Mutating a minibinder against an RNA-binding protein from Methanosarcinales

The target was an RNA-binding protein from Methanosarcinales: MKRLGTVLHRSGHRNLIIRGDEVRPDNVSGSLPKLNSVVVDKALNRIGTIASVFGPVKHPYFLVKGFKRIPDSETRALVNERVYIR

The starting design was a 66-residue minibinder: GIIRVTVRVKGRSEEMVMTRDLAKRFLSNENLFKRIKATLKEVYDDKEDAKEFGEKFTEEIEKAMQ

Computed backbone of the complex, before any changes:
């Protein structure tokens, strides 16, 4: 289980904007997670998949597309919480 | 793929990435455009720098998508 970052806010329907951790200087190119990787919370509940990456190379942001069945209350509770790649 | 651009604001240079699919939607969807820009304002502390950054970032993405 690898740390992806922290949820900044929700974006539209079921989507989340994640602020990634700062990329270490010696590991820049190979450190970006793969698109479509499954994202989970700290309790290993599945949240969605990585749909896009954007922002500074050294501090990337991710757009996570939430699974269709994810409750709105769950996505709301995730704001400011850490999320991970399973 | 991934688009990689350099954005310079007041002597500061930031190397930026964006997946190509997101870039297409970014340029064509005003709501998505606003959300991405708001997220990226955290890159700059100064409001004027953040505004200039947003304008220049958009220009660089447009050039890269030609």

Every structure and every change in binding here was predicted, not measured.

The first mutant carried Glu15Asn, Met18Arg and Leu40Lys. On the binder's second strand, Glu15 had paired backbones with target Val57, and Met18 had rested on target Phe54. Leu40, on the second helix, had touched target Phe54 and Tyr61. By the model, this mutant was far less likely to bind. No reliable complex emerged, perhaps because two positive charges now faced a greasy aromatic patch.

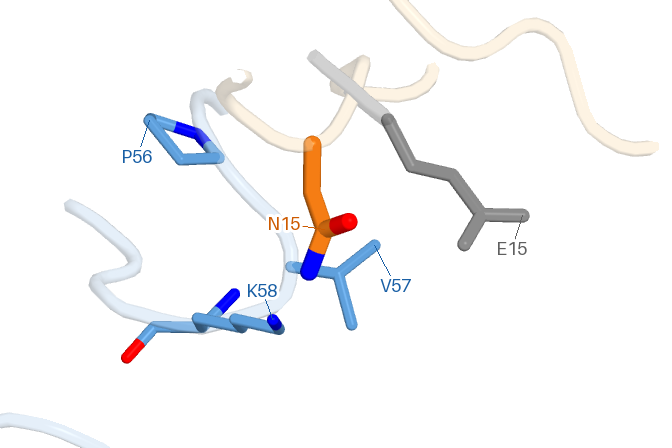
Glu15Asn laid onto the earlier pose near target Pro56, Val57 and Lys58, with the old side chain gray, the new one orange and target residues blue. In every panel, a dashed line is a polar contact in that particular model; the text goes by what most predictions agree on, which may be fewer bonds.

Next came Val17Ile and Lys51Arg. Val17, on the second strand, had touched target Phe54 and paired backbones with target Gly55, while Lys51, on the third helix, had no lasting contact. The model found this mutant more likely to bind, and it became the running best. Binder Ile17 kept the backbone bond and leaned on target Val53 and Val57 instead. Arg51 stayed clear, so fuller packing by isoleucine was a plausible, though unproven, reason.

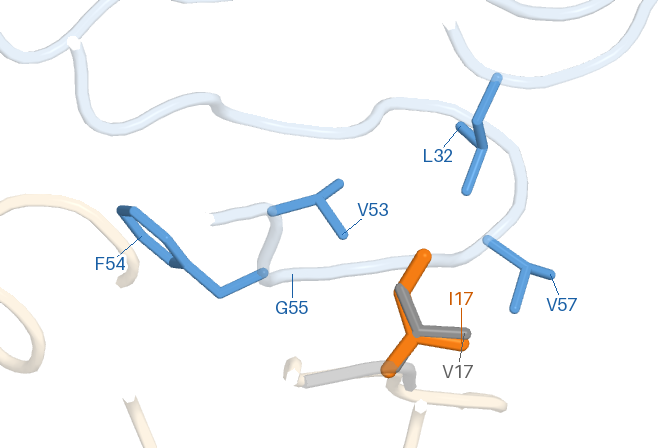
Val17Ile among target Val53, Phe54, Gly55 and Val57.

On that background came Glu14Ile, Leu22Gln, Arg25Tyr and Arg35Leu. Glu14 had grazed target Pro56. On the first helix, Leu22 had covered target Ser52 and Phe54, and Arg25 had brushed target Asn15 and Leu63. Arg35, on the second helix, had lain across target His9, Ser11 and Ile17. Predicted binding became far less likely. The binder found no dependable position, possibly because polar glutamine made a poor cover for Phe54.

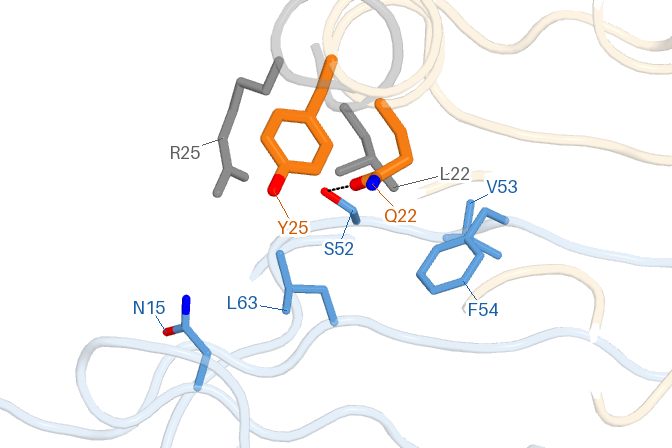
Leu22Gln and Arg25Tyr near target Asn15, Ser52, Phe54 and Leu63.

Leu22Lys, Arg35Gly, Ile36His and Leu40Gln replaced the arginine beside target His9 and three side chains touching target Phe54. This mutant was far less likely to bind, by the model, and gave no convincing complex. The ring had probably lost its hydrophobic surroundings, and glycine may have loosened the helix.

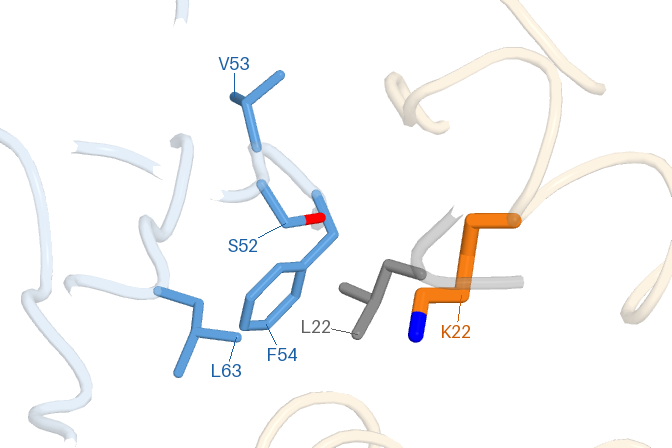
Leu22Lys beside target Ser52 and Phe54.

Another mutant combined Asn31Asp, Arg35Glu and Ala50Gly. Only Arg35 had steadily touched the target, at His9, Ser11 and Ile17. The modelled likelihood of binding hardly moved, and the running best stayed. Glu35 left target Ile17 but kept the other two and hydrogen-bonded to Ser11, perhaps an even trade.

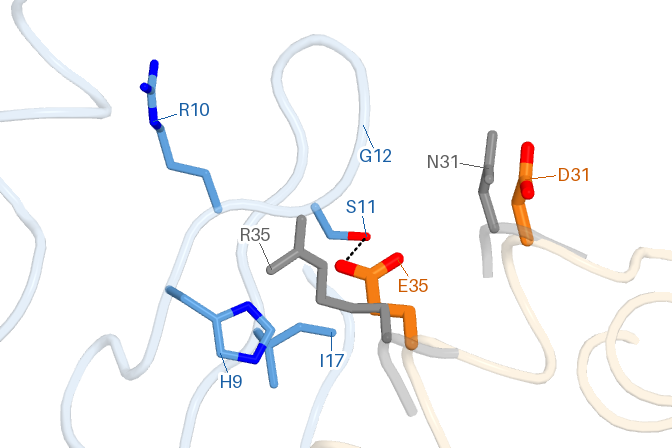
Arg35Glu and Asn31Asp with target His9, Arg10 and Ser11.

Arg4Ile, Glu14Asp, Leu32Met and Val43Leu changed residues that had only skimmed the target, at Val57, Pro56, Ser11 and Pro56 respectively. Binding was about as likely as before in the model, and the mutations were dropped. Met32 reached target Leu63 and Leu43 settled on Pro56, while binder Thr39 lost target Phe54. Extra hydrophobic contact at the rim apparently added little.

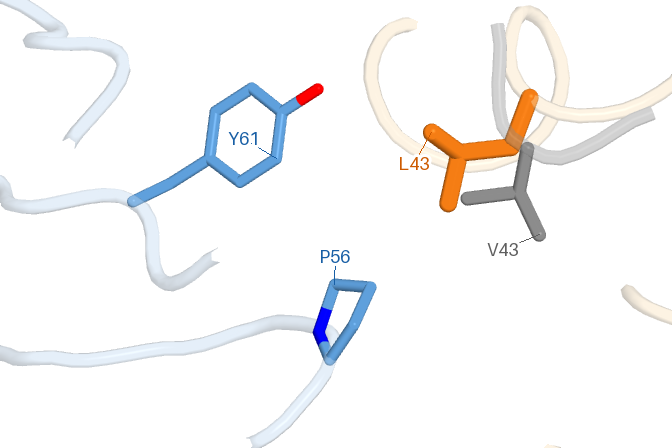
Val43Leu beside target Pro56 and Tyr61.

Then came Glu14Tyr, Leu22Tyr and Glu42Asp. Glu14 had brushed target Pro56, and Leu22 had sat on target Ser52 and Phe54. Glu42, on the second helix, had formed a salt bridge with target Arg19 and a hydrogen bond with target Tyr61. The model rated binding far less likely and could not place the binder reliably. Tyrosine may have been too bulky at position 22.

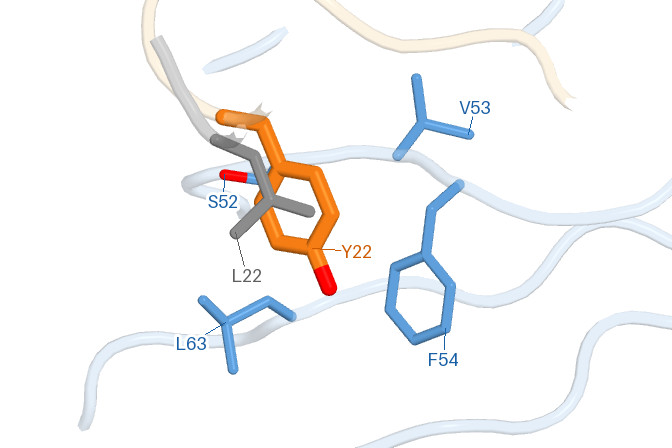
Leu22Tyr laid onto the earlier pose near target Ser52 and Phe54.

Ile2Phe, Glu15Thr, Ile17Tyr and Leu22His followed. Ile2 had grazed target Leu32 and Val53, binder positions 15 and 17 had paired with target Val57 and Gly55, and Leu22 had covered target Phe54. Binding was far less likely, by the model. No trustworthy arrangement appeared, and the new rings may have crowded the paired backbones apart.

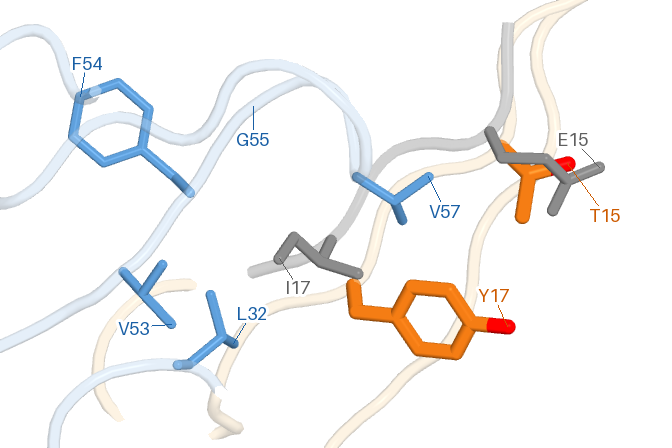
Ile17Tyr and Glu15Thr laid onto the earlier pose near target Val53, Gly55 and Val57.

Leu22Phe, Arg35Lys and Glu42Asp altered the residues facing target Phe54, His9 and Arg19, respectively. The predicted likelihood of binding fell sharply. Phe22 kept leucine's partners, and Lys35 still touched target His9 and Ser11, adding a hydrogen bond to the backbone of target Arg10. But the shorter Asp42 lost target Arg19 and Tyr61, and binder Thr39 slipped off Phe54. Disturbed packing around that ring was one possible cause.

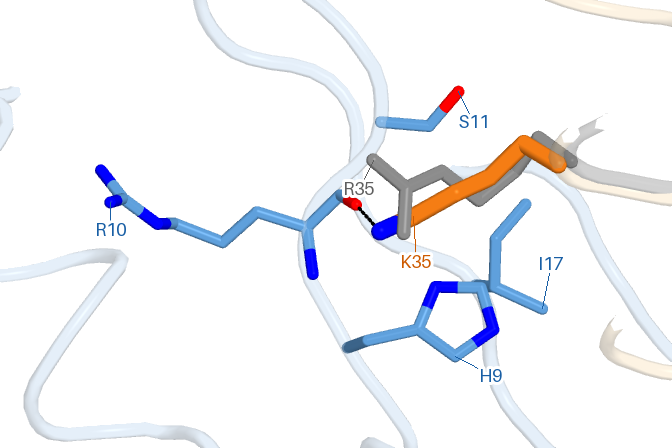
Arg35Lys with target His9, Arg10 and Ser11.

The next mutant held Glu15Pro, Asp21Ser, Arg35Glu and Lys56Glu. Glu15 had paired with target Val57, Arg35 had touched target His9, Ser11 and Ile17, and the others had no stable partners. By the model it was more likely to bind, and all four mutations entered the running best. Pro15 kept the backbone bond, presumably through its carbonyl, and Glu35 hydrogen-bonded to Ser11. Proline may have stiffened the strand, and glutamate may have suited nearby target Arg10, although Arg35Glu had brought no gain in its earlier combination.

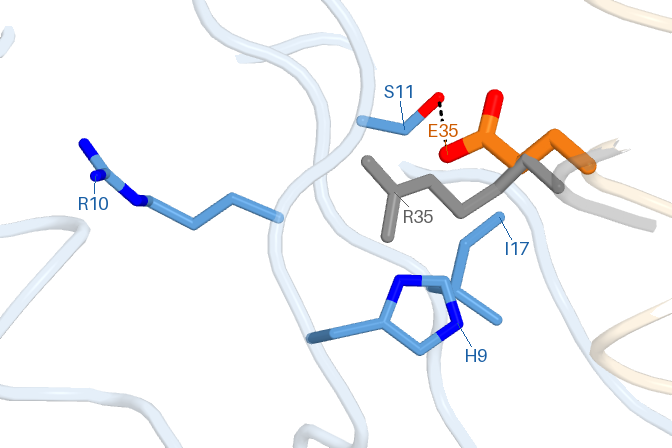
Arg35Glu with target His9, Arg10 and Ser11.

Met16Asn, Met18Ser, Ile36Leu and Leu40Val came together. Met16 had lain on target Gly55 and Pro56, and the other three had surrounded target Phe54. In the model this mutant was far less likely to bind. It had no well-defined placement, probably because smaller or reshaped side chains left the hydrophobic center poorly filled.

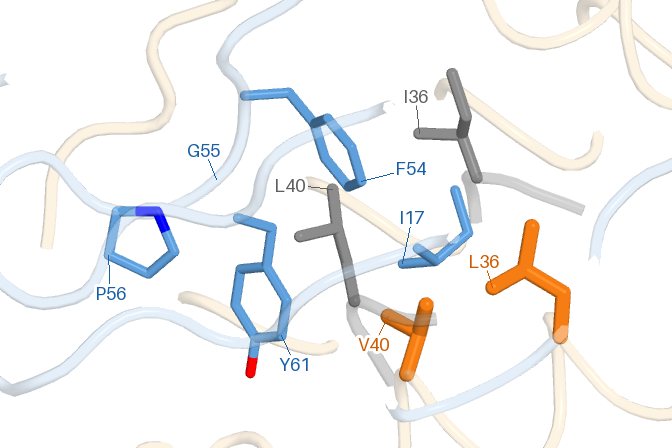
Leu40Val and Ile36Leu around target Phe54 and Tyr61.

With Glu14Ile, Ile17Ala and Glu42Ile, the old side chains had touched the target at Pro56, at Leu32, and at Arg19 and Tyr61, respectively. The model judged binding less likely. Ala17 kept its backbone bond but lost the packing, Ile14 only grazed Pro56, and Ile42 traded polar bonds for contact with target Leu8 and Tyr61. A gap at binder position 17 may have contributed.

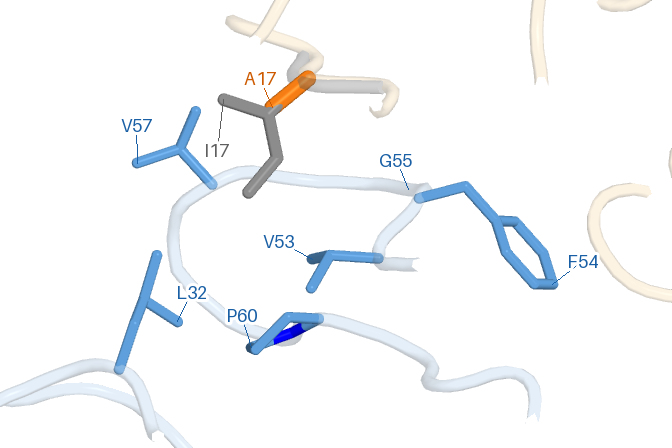
Ile17Ala near target Leu32, Val53 and Gly55.

Glu14Leu, Thr19Ile and Glu35Arg were tried next. Glu14 had touched target Pro56, and Glu35 had bonded to target Ser11. Thr19, on the second strand, had held the backbone of target Val53 through both its own backbone and its hydroxyl. Computed binding became far less likely. The binder shifted, and although Leu14 still met Pro56, Arg35 had no steady partner. Ile19 touched target Leu35 and Ser52 and kept the backbone pairing, but lacked the hydroxyl that may have anchored the strand.

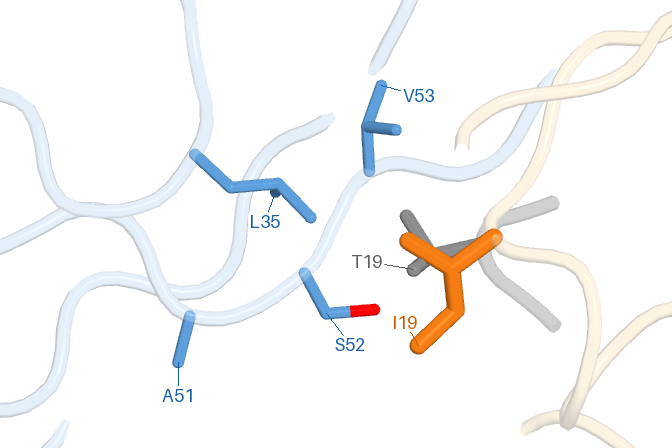
Thr19Ile beside target Leu35, Ser52 and Val53.

Another set was Glu14Ala, Ile17Lys, Leu40Met and Glu42Pro, at positions that had met target Pro56, Leu32, Phe54 and Arg19, respectively. By the model, the mutant was far less likely to bind, and no credible complex formed. Lysine in a hydrophobic site and proline within a helix were both plausible causes.

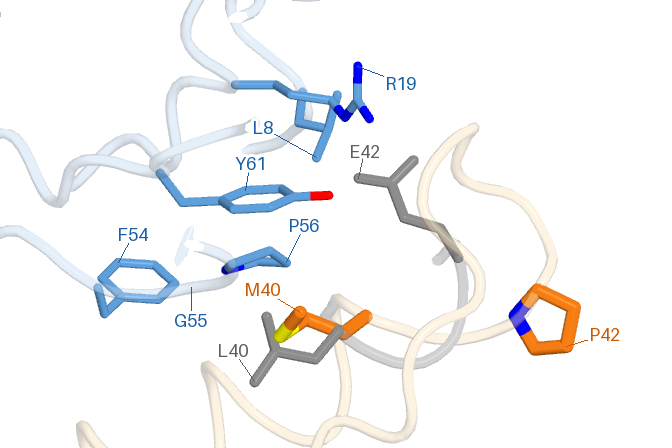
Leu40Met and Glu42Pro near target Arg19, Phe54 and Tyr61.

Then came Glu14Asp, Phe33Arg and Val43Gly. Glu14 and Val43 had rested on target Pro56, while Phe33, on the second helix, had no regular partner. The model made this mutant more likely to bind, so it became the running best. None of the new residues steadily touched the target, and binder Glu42 lost target Tyr61, so the contacts did not explain the gain.

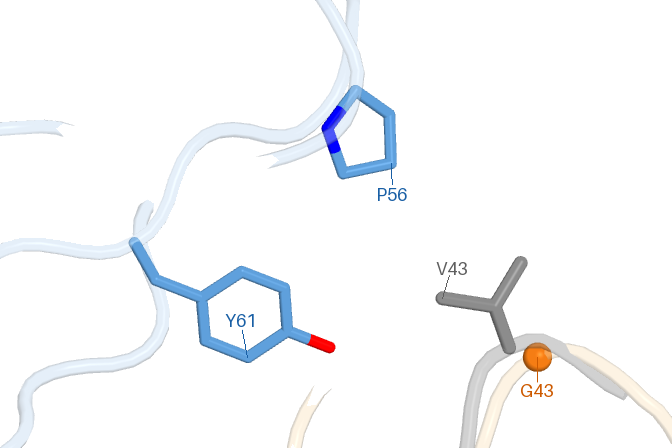
Val43Gly beside target Pro56 and Tyr61.

Arg4Glu and Ser21Tyr changed residues that had lightly touched target Val57 and Ser52, respectively. Predicted binding was about equally likely, and neither was kept. Glu4 had no lasting contact and Tyr21 still only brushed Ser52, suggesting that both positions were peripheral.

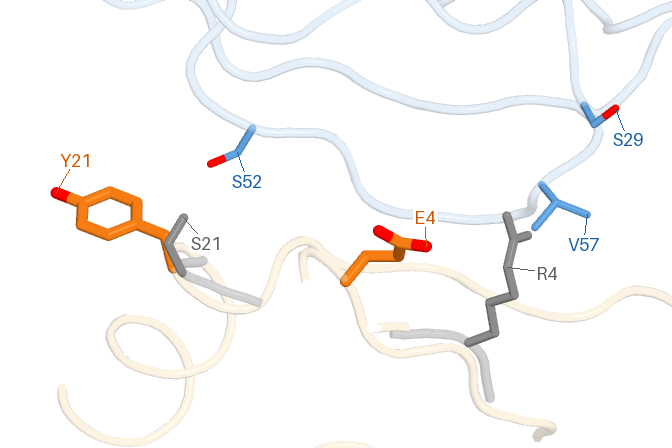
Ser21Tyr and Arg4Glu with target Ser29, Ser52 and Val57.

Asn31Asp and Ala38Ser fell on second-helix positions without steady target partners. The model saw little change in the likelihood of binding, and the running best stood. The new residues also stayed clear, which probably explained the tolerance.

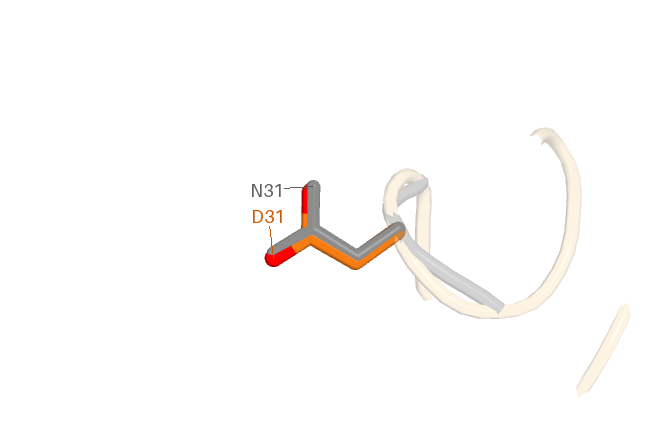
Asn31Asp, with no target residue close enough to draw.

Ser28Ala and Glu42Ala trimmed two side chains that had no persistent target contact in the running best. Binding remained about as likely, by the model, and the pair was not adopted. Neither alanine engaged the target, and the earlier salt bridge to target Arg19 appeared dispensable here.

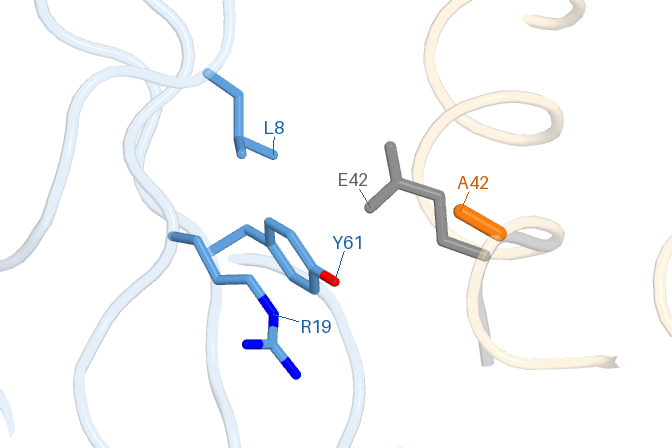
Glu42Ala near target Leu8, Arg19 and Tyr61.

The overall best design carried Glu14Asp, Glu15Pro, Val17Ile, Asp21Ser, Phe33Arg, Arg35Glu, Val43Gly, Lys51Arg and Lys56Glu. By the model it was far more likely to bind than the starting design, and its interface was confidently predicted.

Its sequence was: GIIRVTVRVKGRSDPMIMTRSLAKRFLSNENLRKEIKATLKEGYDDKEDAREFGEEFTEEIEKAMQ

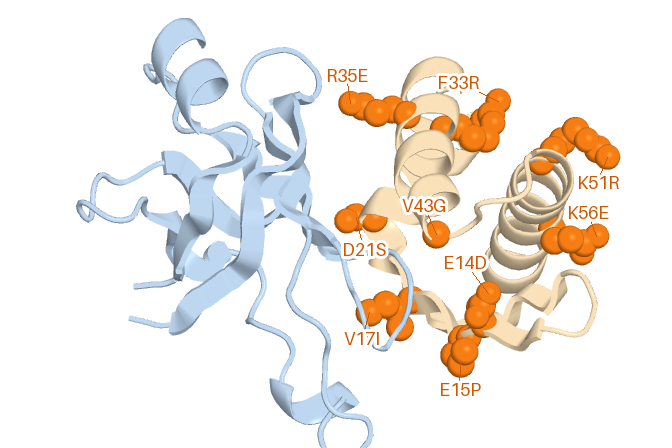
The whole final complex, with the target pale blue, the binder pale orange and side chains that differ from the start as orange spheres.

So what did this target want? The predictions favored a binder strand whose backbone at positions 15, 17 and 19 paired with target Val57, Gly55 and Val53. Proline fitted at 15, a medium hydrophobic side chain such as isoleucine at 17, and threonine, with its extra hydrogen bond, at 19, while binder Met16 covered target Gly55 and Pro56. They also favored enclosing target Phe54 with the binder's hydrophobic Met18, Leu22, Ile36 and Leu40. Alongside, binder Thr39 and Glu35 supplied hydrogen bonds to target His9 and Ser11.

The predictions disfavored mutants that put polar or charged residues into that hydrophobic cluster, rings at position 22, a tiny, bulky or charged residue at 17, or isoleucine at 19. Extra contacts at the rim offered little. Because the mutations always came in groups, each of these preferences remained an inference.